Researcher: The target is ABC-three component system middle component 2, from Actinomycetaceae.

Target sequence: MTIRNLYNTDLSLASRITMILAARPHLARTQRMLVAIDFMATNAANFGMYSTNLHGNSIYSASELATRTQQIHQGIRFAVTRGLIDPQTTPTGIRFKINTTGEQFSRQLMNQYASEFRRAVESILPFVDSHSEDEVIKQVERQGLGTPEEGER

Starting binder: NKEIEIIKNEIKPLKIPLTDPYLPIIDLEYEIETVEKKESKDKKKKEKKIKKLKAENKVETKEAKVLEKEVKKLKKKLKKLEKKQ

In silico complex, binder last:
């Protein structure tokens, strides 16, 4: 098992999702927002919001964002089926909110990675809280499509 | 006590499938996002696929909402009967 695989197991993905939702336990979030928050938190230095990137410094591509979307989808399914988060149907789509079991699970995550991930999430949440979903997702998609900005022509 | 047991038995199978009605919705929204982001040379085919998936997702969402309402009514009825104990 490689170090990269430890970050992307179903349990690891569900753990990150519960930590994201536990930071604002009254909010239900879409899959797209969970992808965006997770992407920014693991790459917070690239977004100017934290001093380090949790998964190393890399140039992101469209394939990495698509992989992250697949991973978050797997993590959401795991968290829902284990009763850690509650799905909510809304007119604009399904959303996920942490429940009491998920909050308890999140609090039991006490290793160094979990502590750093929570700090990274807290560093990006002011941006998330002050912007629309579309604005946040556009910021991530601009970075995740991932070439450093070249001059446009 | 007998009414409570009847209601608990009605709720028991609904507890097991409470997440099951949402799984198709979760999967359809992931598939829609994947198709939307995928570069496609045939825009007409891509648009038809997205429209079909969104229509399926609407059906699944309506069915999940019906089950949510039924479960909520049964839980409320059970809570009232347990208070009278």
């Amino acid at each position: 098992m490689t170090i990269r695989n430890l970050y992307n197991t179903d349990l690891s993905l569900a753990s990150r999702i519960t930590m994201i939702l536990a930071a604002r336990p009254h909010l239900a979030r879409t899959q797209r927002m969970l992808v965006a928050i997770d992407f920014m938190a693991t790459n917070a230095a690239n977004f100017g919001m934290y001093s380090t990137n949790l998964h190393g410094n890399s140039i992101y591509s469209a394939s990495e964002l698509a992989t992250r979307t697949q991973q978050i989808h797997q993590g959401i399914r795991f968290a829902v089926t284990r009763g850690l988060i509650d799905p909510q149907t809304t007119p604009t789509g399904i959303r996920f909110k942490i429940n009491t079991t998920g909050e308890q699970f999140s609090r039991q995550l006490m290793n160094q990675y979990a502590s750093e991930f929570r700090r990274a999430v807290e560093s990006i949440l002011p941006f998330v809280d002050s912007h629309s979903e579309d604005e946040v997702i556009k910021q991530v998609e601009r970075q995740g499509l991932g070439t450093p900005e070249e001059g446009e022509r | 006590n007998k009414e409570i047991e009847i209601i608990k038995n009605e709720i028991k199978p609904l507890k097991i499938p409470l997440t099951d009605p949402y799984l198709p919705i979760i999967d359809l929204e992931y598939e829609i996002e994947t198709v939307e982001k995928k570069e496609s040379k045939d825009k007409k085919k891509k648009e038809k696929k997205i429209k079909k998936l969104k229509a399926e997702n609407k059906v699944e969402t309506k069915e999940a909402k019906v089950l949510e309402k039924e479960v909520k009514k049964l839980k409320k009825k059970l809570k009232k009967l347990e208070k009278k104990q």

Modeller: Every structure here, and every gain, loss or lack of effect, is a computational estimate rather than a measurement.

Researcher: What does the first candidate, K65T in the binder's second helix, do?

Modeller: It is predicted to stabilize the complex and becomes the best design so far. Binder Lys65 only grazes target Thr89, whereas the new threonine hydrogen-bonds to it. Binder Glu68 also gains a hydrogen bond to Thr89. A short polar side chain may help this helix settle against the target strand, directly or through Glu68.

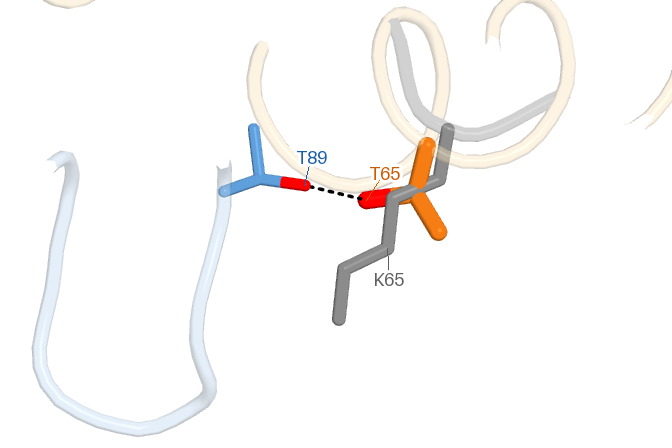
K65T beside target Thr89, with the old side chain in gray, the new one in orange and the target in blue. Here and below, any dashes link polar atoms that lie close in one sampled model; only those that persist from model to model count as bonds in the text.

Researcher: What about E10Q, in the first helix?

Modeller: Predicted stability stays about the same, so Glu10 remains. Neither the acid nor the amide keeps a contact with the target, which suggests this charge matters little to the interface.

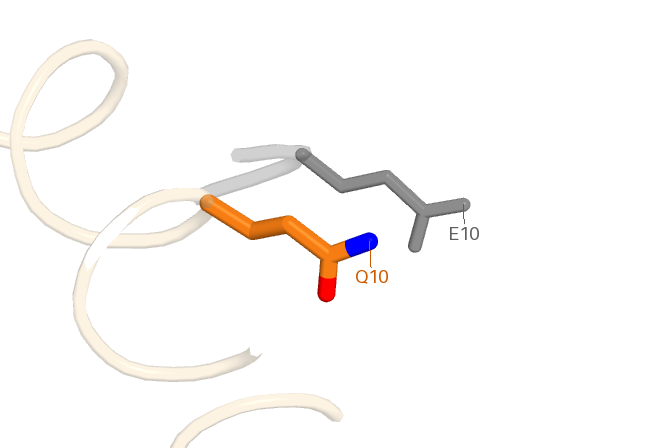
E10Q, with no target residue near enough to draw.

Researcher: And Y30Q, further along that helix?

Modeller: That is predicted to destabilize the complex severely, and Tyr30 stays. Its ring lies against Thr69, Gln70 and His73 on a target helix. With glutamine, the binder cannot be placed reliably, so its new contacts are unknown. A flexible polar side chain probably makes a poor substitute for the ring's nonpolar surface.

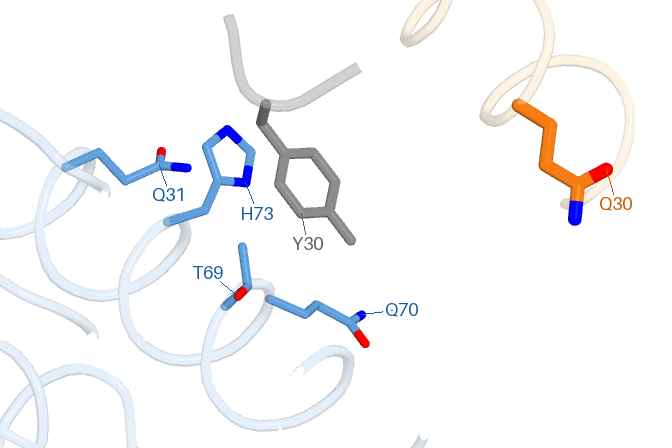
Y30Q overlaid on the earlier pose, with target Gln31, Thr69, Gln70 and His73.

Researcher: How do E29K, Y30D and A64G fare together?

Modeller: They are predicted to destabilize the complex greatly, and none is kept. In the first helix, binder Glu29 rests on target Ile94 and hydrogen-bonds to its backbone, while Tyr30 covers the patch around target His73. Ala64, in the second helix, just brushes target Thr89. No dependable arrangement emerges for the candidate. Lysine cannot accept a hydrogen bond as glutamate does, and aspartate puts a charge where a ring was, but the blame cannot be divided among the changes.

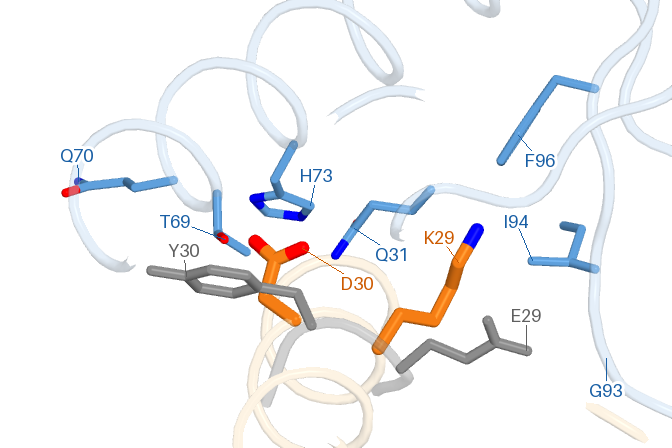
Y30D and E29K overlaid on the earlier pose, with target residues including Gln31, His73 and Ile94.

Researcher: What happens with Y22V, in the first helix?

Modeller: A large destabilization is predicted, so Tyr22 is retained. It spreads across Pro87, Thr89 and Ile94 on the target's strands, while the valine version has no clear docking position. Valine is hydrophobic but probably too short to span that surface, and its branching suits a helix less well.

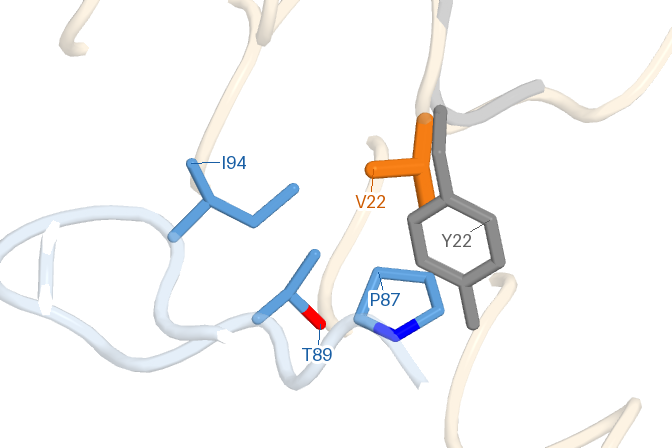
Y22V with target Pro87, Thr89 and Ile94.

Researcher: And P17I, earlier in the same helix?

Modeller: This change is predicted to stabilize the complex and is carried forward. Neither proline nor isoleucine has a lasting target contact here. Elsewhere, binder Glu68 now packs against target Thr89, while binder Tyr22 stops doing so. Proline lacks the backbone hydrogen that helices use for bonding, so replacing it may improve the helix leading into the interface.

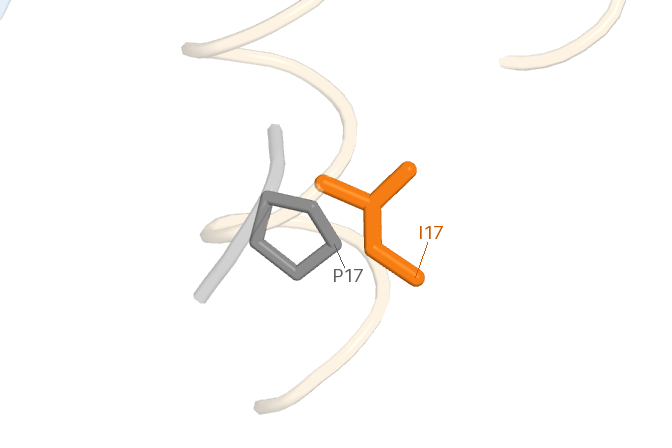
P17I, with no target residue in drawing range.

Researcher: What does E31D do in that helix?

Modeller: It is predicted to destabilize the complex sharply and is dropped. Binder Glu31 has no persistent target partner, yet aspartate leaves the binding arrangement uncertain. The contacts don't explain this. Aspartate favors helices less than glutamate, so it might disturb the turn holding binder Tyr30.

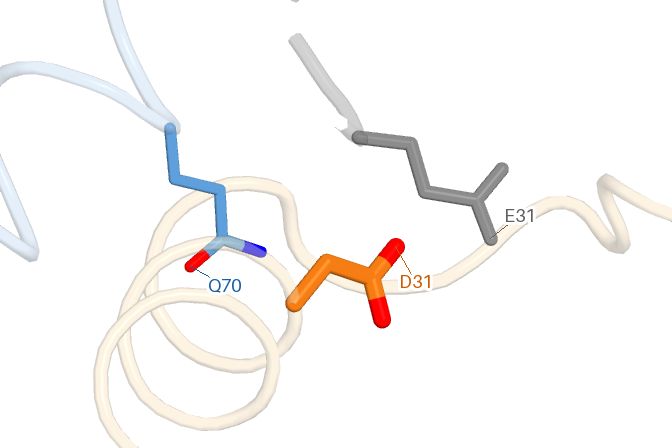
E31D overlaid on the earlier pose, with target Gln70.

Researcher: How about D27W, one turn back?

Modeller: Tryptophan is predicted to destabilize the complex heavily, so Asp27 stays. The aspartate hydrogen-bonds to target His73 and lies against target Arg77, forming a salt bridge. The candidate has no trustworthy placement. A bulky neutral ring cannot pair with arginine as an acid does, and may also crowd the site.

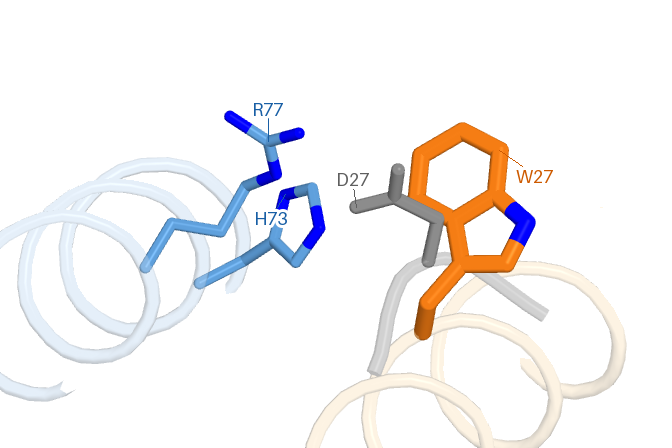
D27W overlaid on the earlier pose, with target His73 and Arg77.

Researcher: What comes of combining L23N, D27E and E68L?

Modeller: The prediction is a much less stable complex, and the set is discarded. On the binder's first helix, Leu23 nestles against target Arg77 and Thr81, and Asp27 engages target His73 and Arg77. On the second, Glu68 hydrogen-bonds to both the side chain and backbone of target Thr89. The new contacts cannot be assigned with confidence. Asparagine gives up nonpolar surface, glutamate moves the charge outward, and leucine's side chain cannot hydrogen-bond. Any of these could contribute.

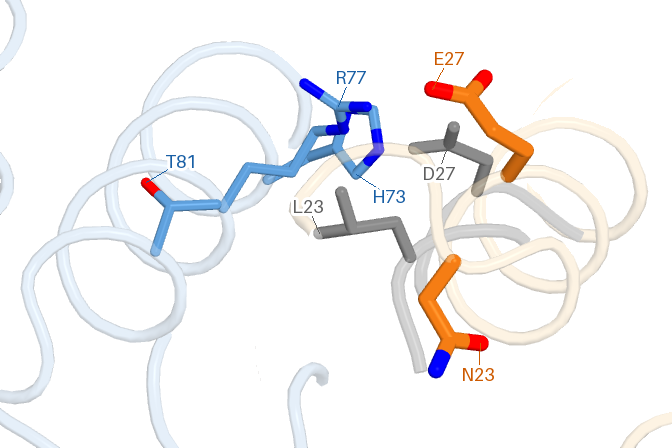
D27E and L23N overlaid on the earlier pose, with target His73, Arg77 and Thr81.

Researcher: And K84A, at the end of the second helix?

Modeller: The predicted effect is neutral, and Lys84 stays. Neither lysine nor alanine engages the target steadily, so trimming this side chain appears to cost the interface nothing.

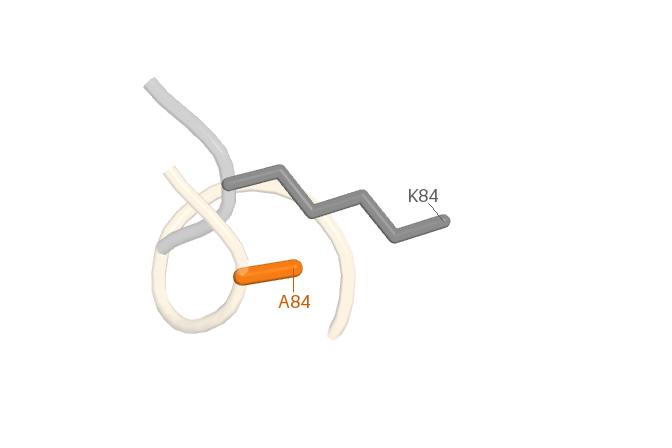
K84A with the old binder overlaid on the new pose and no target residue close enough to show.

Researcher: What about N57S, in the middle of that helix?

Modeller: Serine is predicted to destabilize the complex and is not adopted. Neither it nor the binder's original Asn57 holds a target contact, so the contacts leave this loss unexplained. An effect on the binder's own fold is possible.

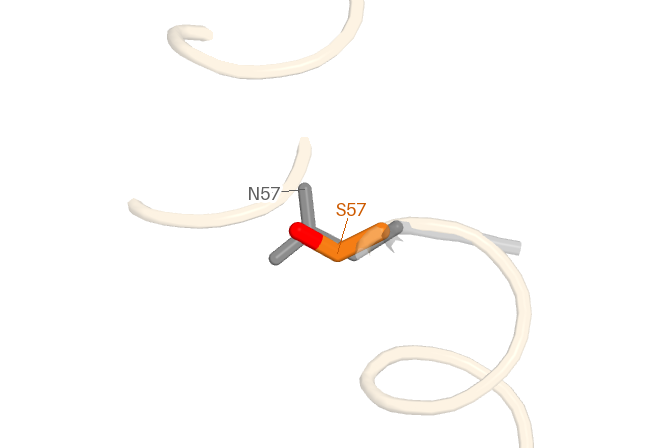
N57S, with no target residue near enough to appear.

Researcher: How does a candidate with P13A, K48E and T65R do?

Modeller: It is predicted to stabilize the complex strongly and becomes the best design so far. Position 13 in the first helix and position 48 in the second have no steady partners on the target, before or after. Binder Arg65 only skims target Thr89, losing threonine's hydrogen bond, so that bond is dispensable in this combination. Meanwhile binder Tyr22 gains a hydrogen bond to the backbone of target Pro87, and binder Glu29 gains packing against target Gly93. Removing another proline may seat the first helix better, but no change is isolated, so none can take the credit.

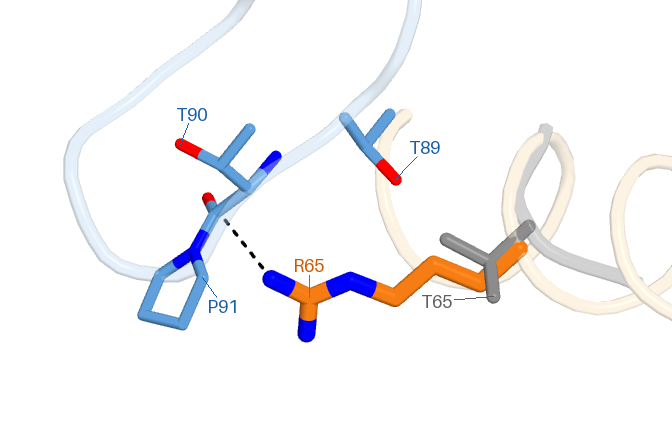
T65R with target Thr89, Thr90 and Pro91.

Researcher: What does E70Q do, in the binder's second helix?

Modeller: It leaves predicted stability essentially unchanged and is not kept. Binder position 70 makes no regular contact as glutamate or glutamine, so removing its charge breaks no pairing with the target.

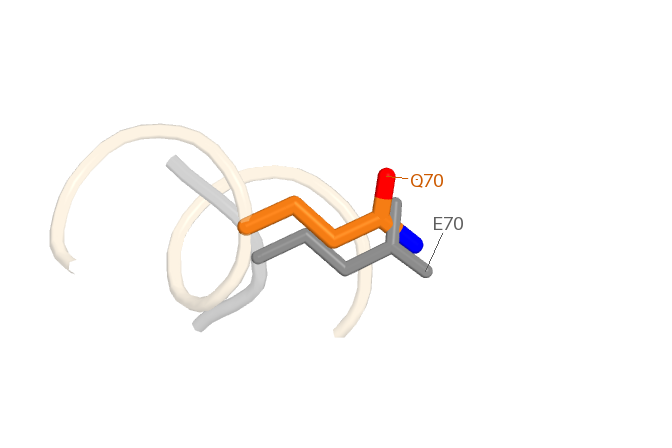
E70Q, with no target residue close enough to draw.

Researcher: And E36K, near the end of the first helix?

Modeller: This reversal is predicted to destabilize the complex greatly, so Glu36 stays. It forms a salt bridge with target Arg32 in the starting design, but has no steady contact in the best design so far. The lysine version cannot be positioned reliably. Direct contacts don't account for the loss, though another positive charge beside binder Lys37 might repel Arg32.

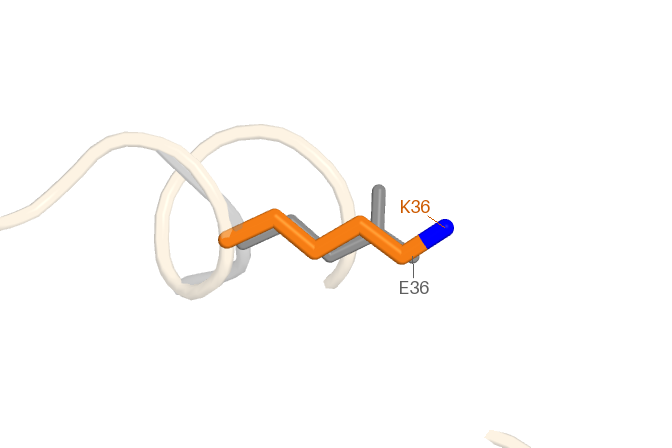
E36K overlaid on the earlier pose, with no target residue in drawing range.

Researcher: What about the neighboring V35L?

Modeller: The complex is predicted to be about as stable as before, and Val35 remains. Neither side chain settles against the target, and the binder seems to accommodate the larger one without benefit.

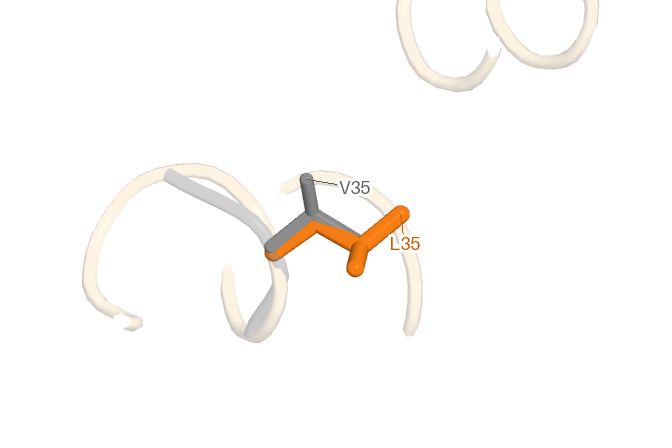
V35L, with no target residue near enough to show.

Researcher: Returning to binder position 30, how does Y30L fare?

Modeller: It is predicted neither to stabilize nor to destabilize the complex appreciably, so Tyr30 is kept. Leucine still packs against target His73 but gives up Thr69 and Gln70, and binder Asp27 loses its packing on target Arg77. The ring is therefore not essential. Given glutamine's poor showing in an earlier design, the likely requirement is a sizeable nonpolar surface against His73.

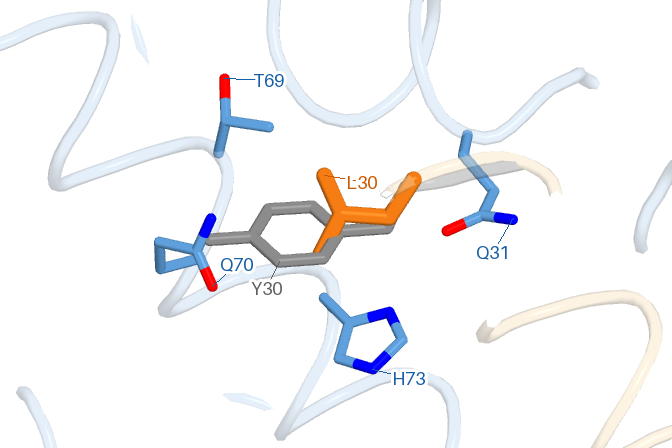
Y30L with target Gln31, Thr69, Gln70 and His73.

Researcher: What do K38Q, K43E and E63K do together?

Modeller: They make no real difference to predicted stability and are left out. Binder position 38 is in the connecting loop, and the others are in the second helix. None maintains a target contact in either form, which may be why the rearranged charges are tolerated as a set.

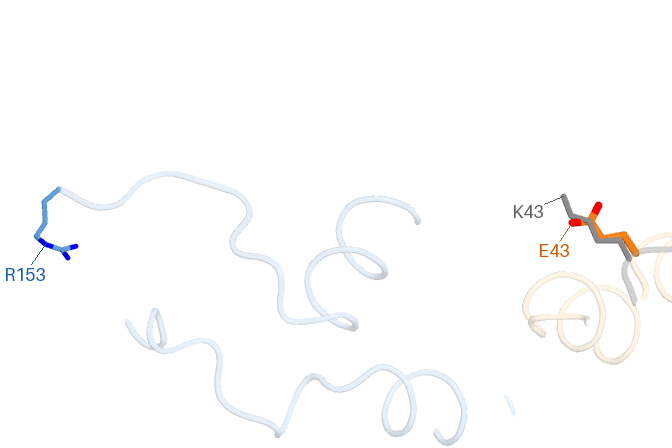
K43E with target Arg153.

Researcher: And L28N, in the first helix?

Modeller: Predicted stability holds level, and Leu28 stays. Neither residue has a sustained target contact. Nearby, the backbone of binder Ile26 loses a hydrogen bond to target Gln31, and binder Glu29 loses its packing on target Gly93, suggesting that those contacts contribute little.

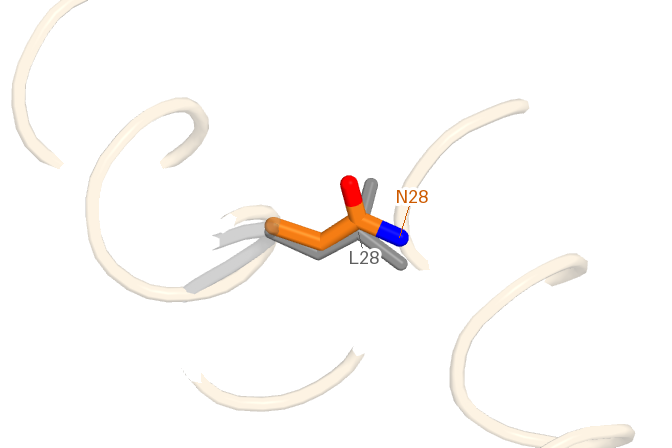
L28N, with no target residue close enough to appear.

Researcher: Which design is best overall?

Modeller: The one carrying P13A, P17I, K48E and K65R relative to the start, with position 65 passing through threonine. Together these changes are predicted to stabilize the complex greatly, and the interface is modelled with confidence.

Final binder: NKEIEIIKNEIKALKIILTDPYLPIIDLEYEIETVEKKESKDKKKKEEKIKKLKAENKVETKEARVLEKEVKKLKKKLKKLEKKQ

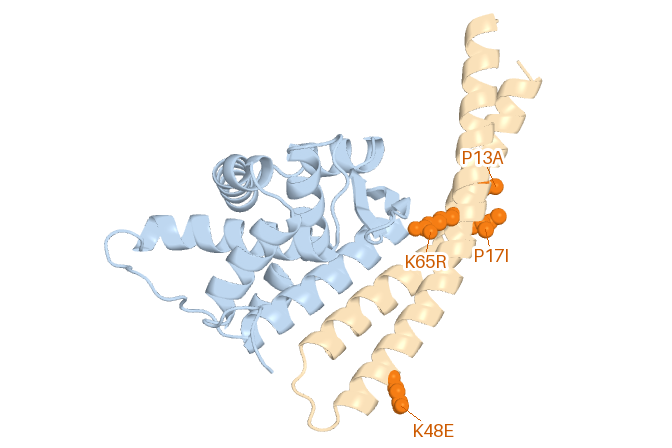
The whole final complex, with the target in pale blue, the binder in pale orange and side chains that differ from the start as orange spheres.

Researcher: What does this target want from a binder?

Modeller: The predictions favor a first helix with a broad hydrophobic face. Binder Tyr22 supplies a large ring against target Pro87 and Ile94. Binder Leu23 meets target Arg77 and Thr81, while binder Ile25 and Ile26 together cover target Ile76, Ile94 and Phe96. Position 30 appears to need nonpolar bulk against target His73, from either tyrosine or leucine.

Around that face, they favor matched polar groups: binder Asp27 for target His73 and Arg77, binder Glu29 for the backbone of target Ile94, binder Glu33 for target Arg32, and binder Lys37 for target Glu141. From the second helix, Thr61 and Glu68 hold target Thr89. Apart from positions 22, 27 and 30, these preferences rest on modelled contacts or combined changes.

The predictions also favor replacing the proline at binder position 17, and possibly the one at 13. They argue against a small side chain at 22, a bulky neutral one at 27 and a strongly polar one at 30. Aspartate at 31, lysine at 36 and serine at 57 are disfavored too, so a position without a steady target contact is not automatically free to change.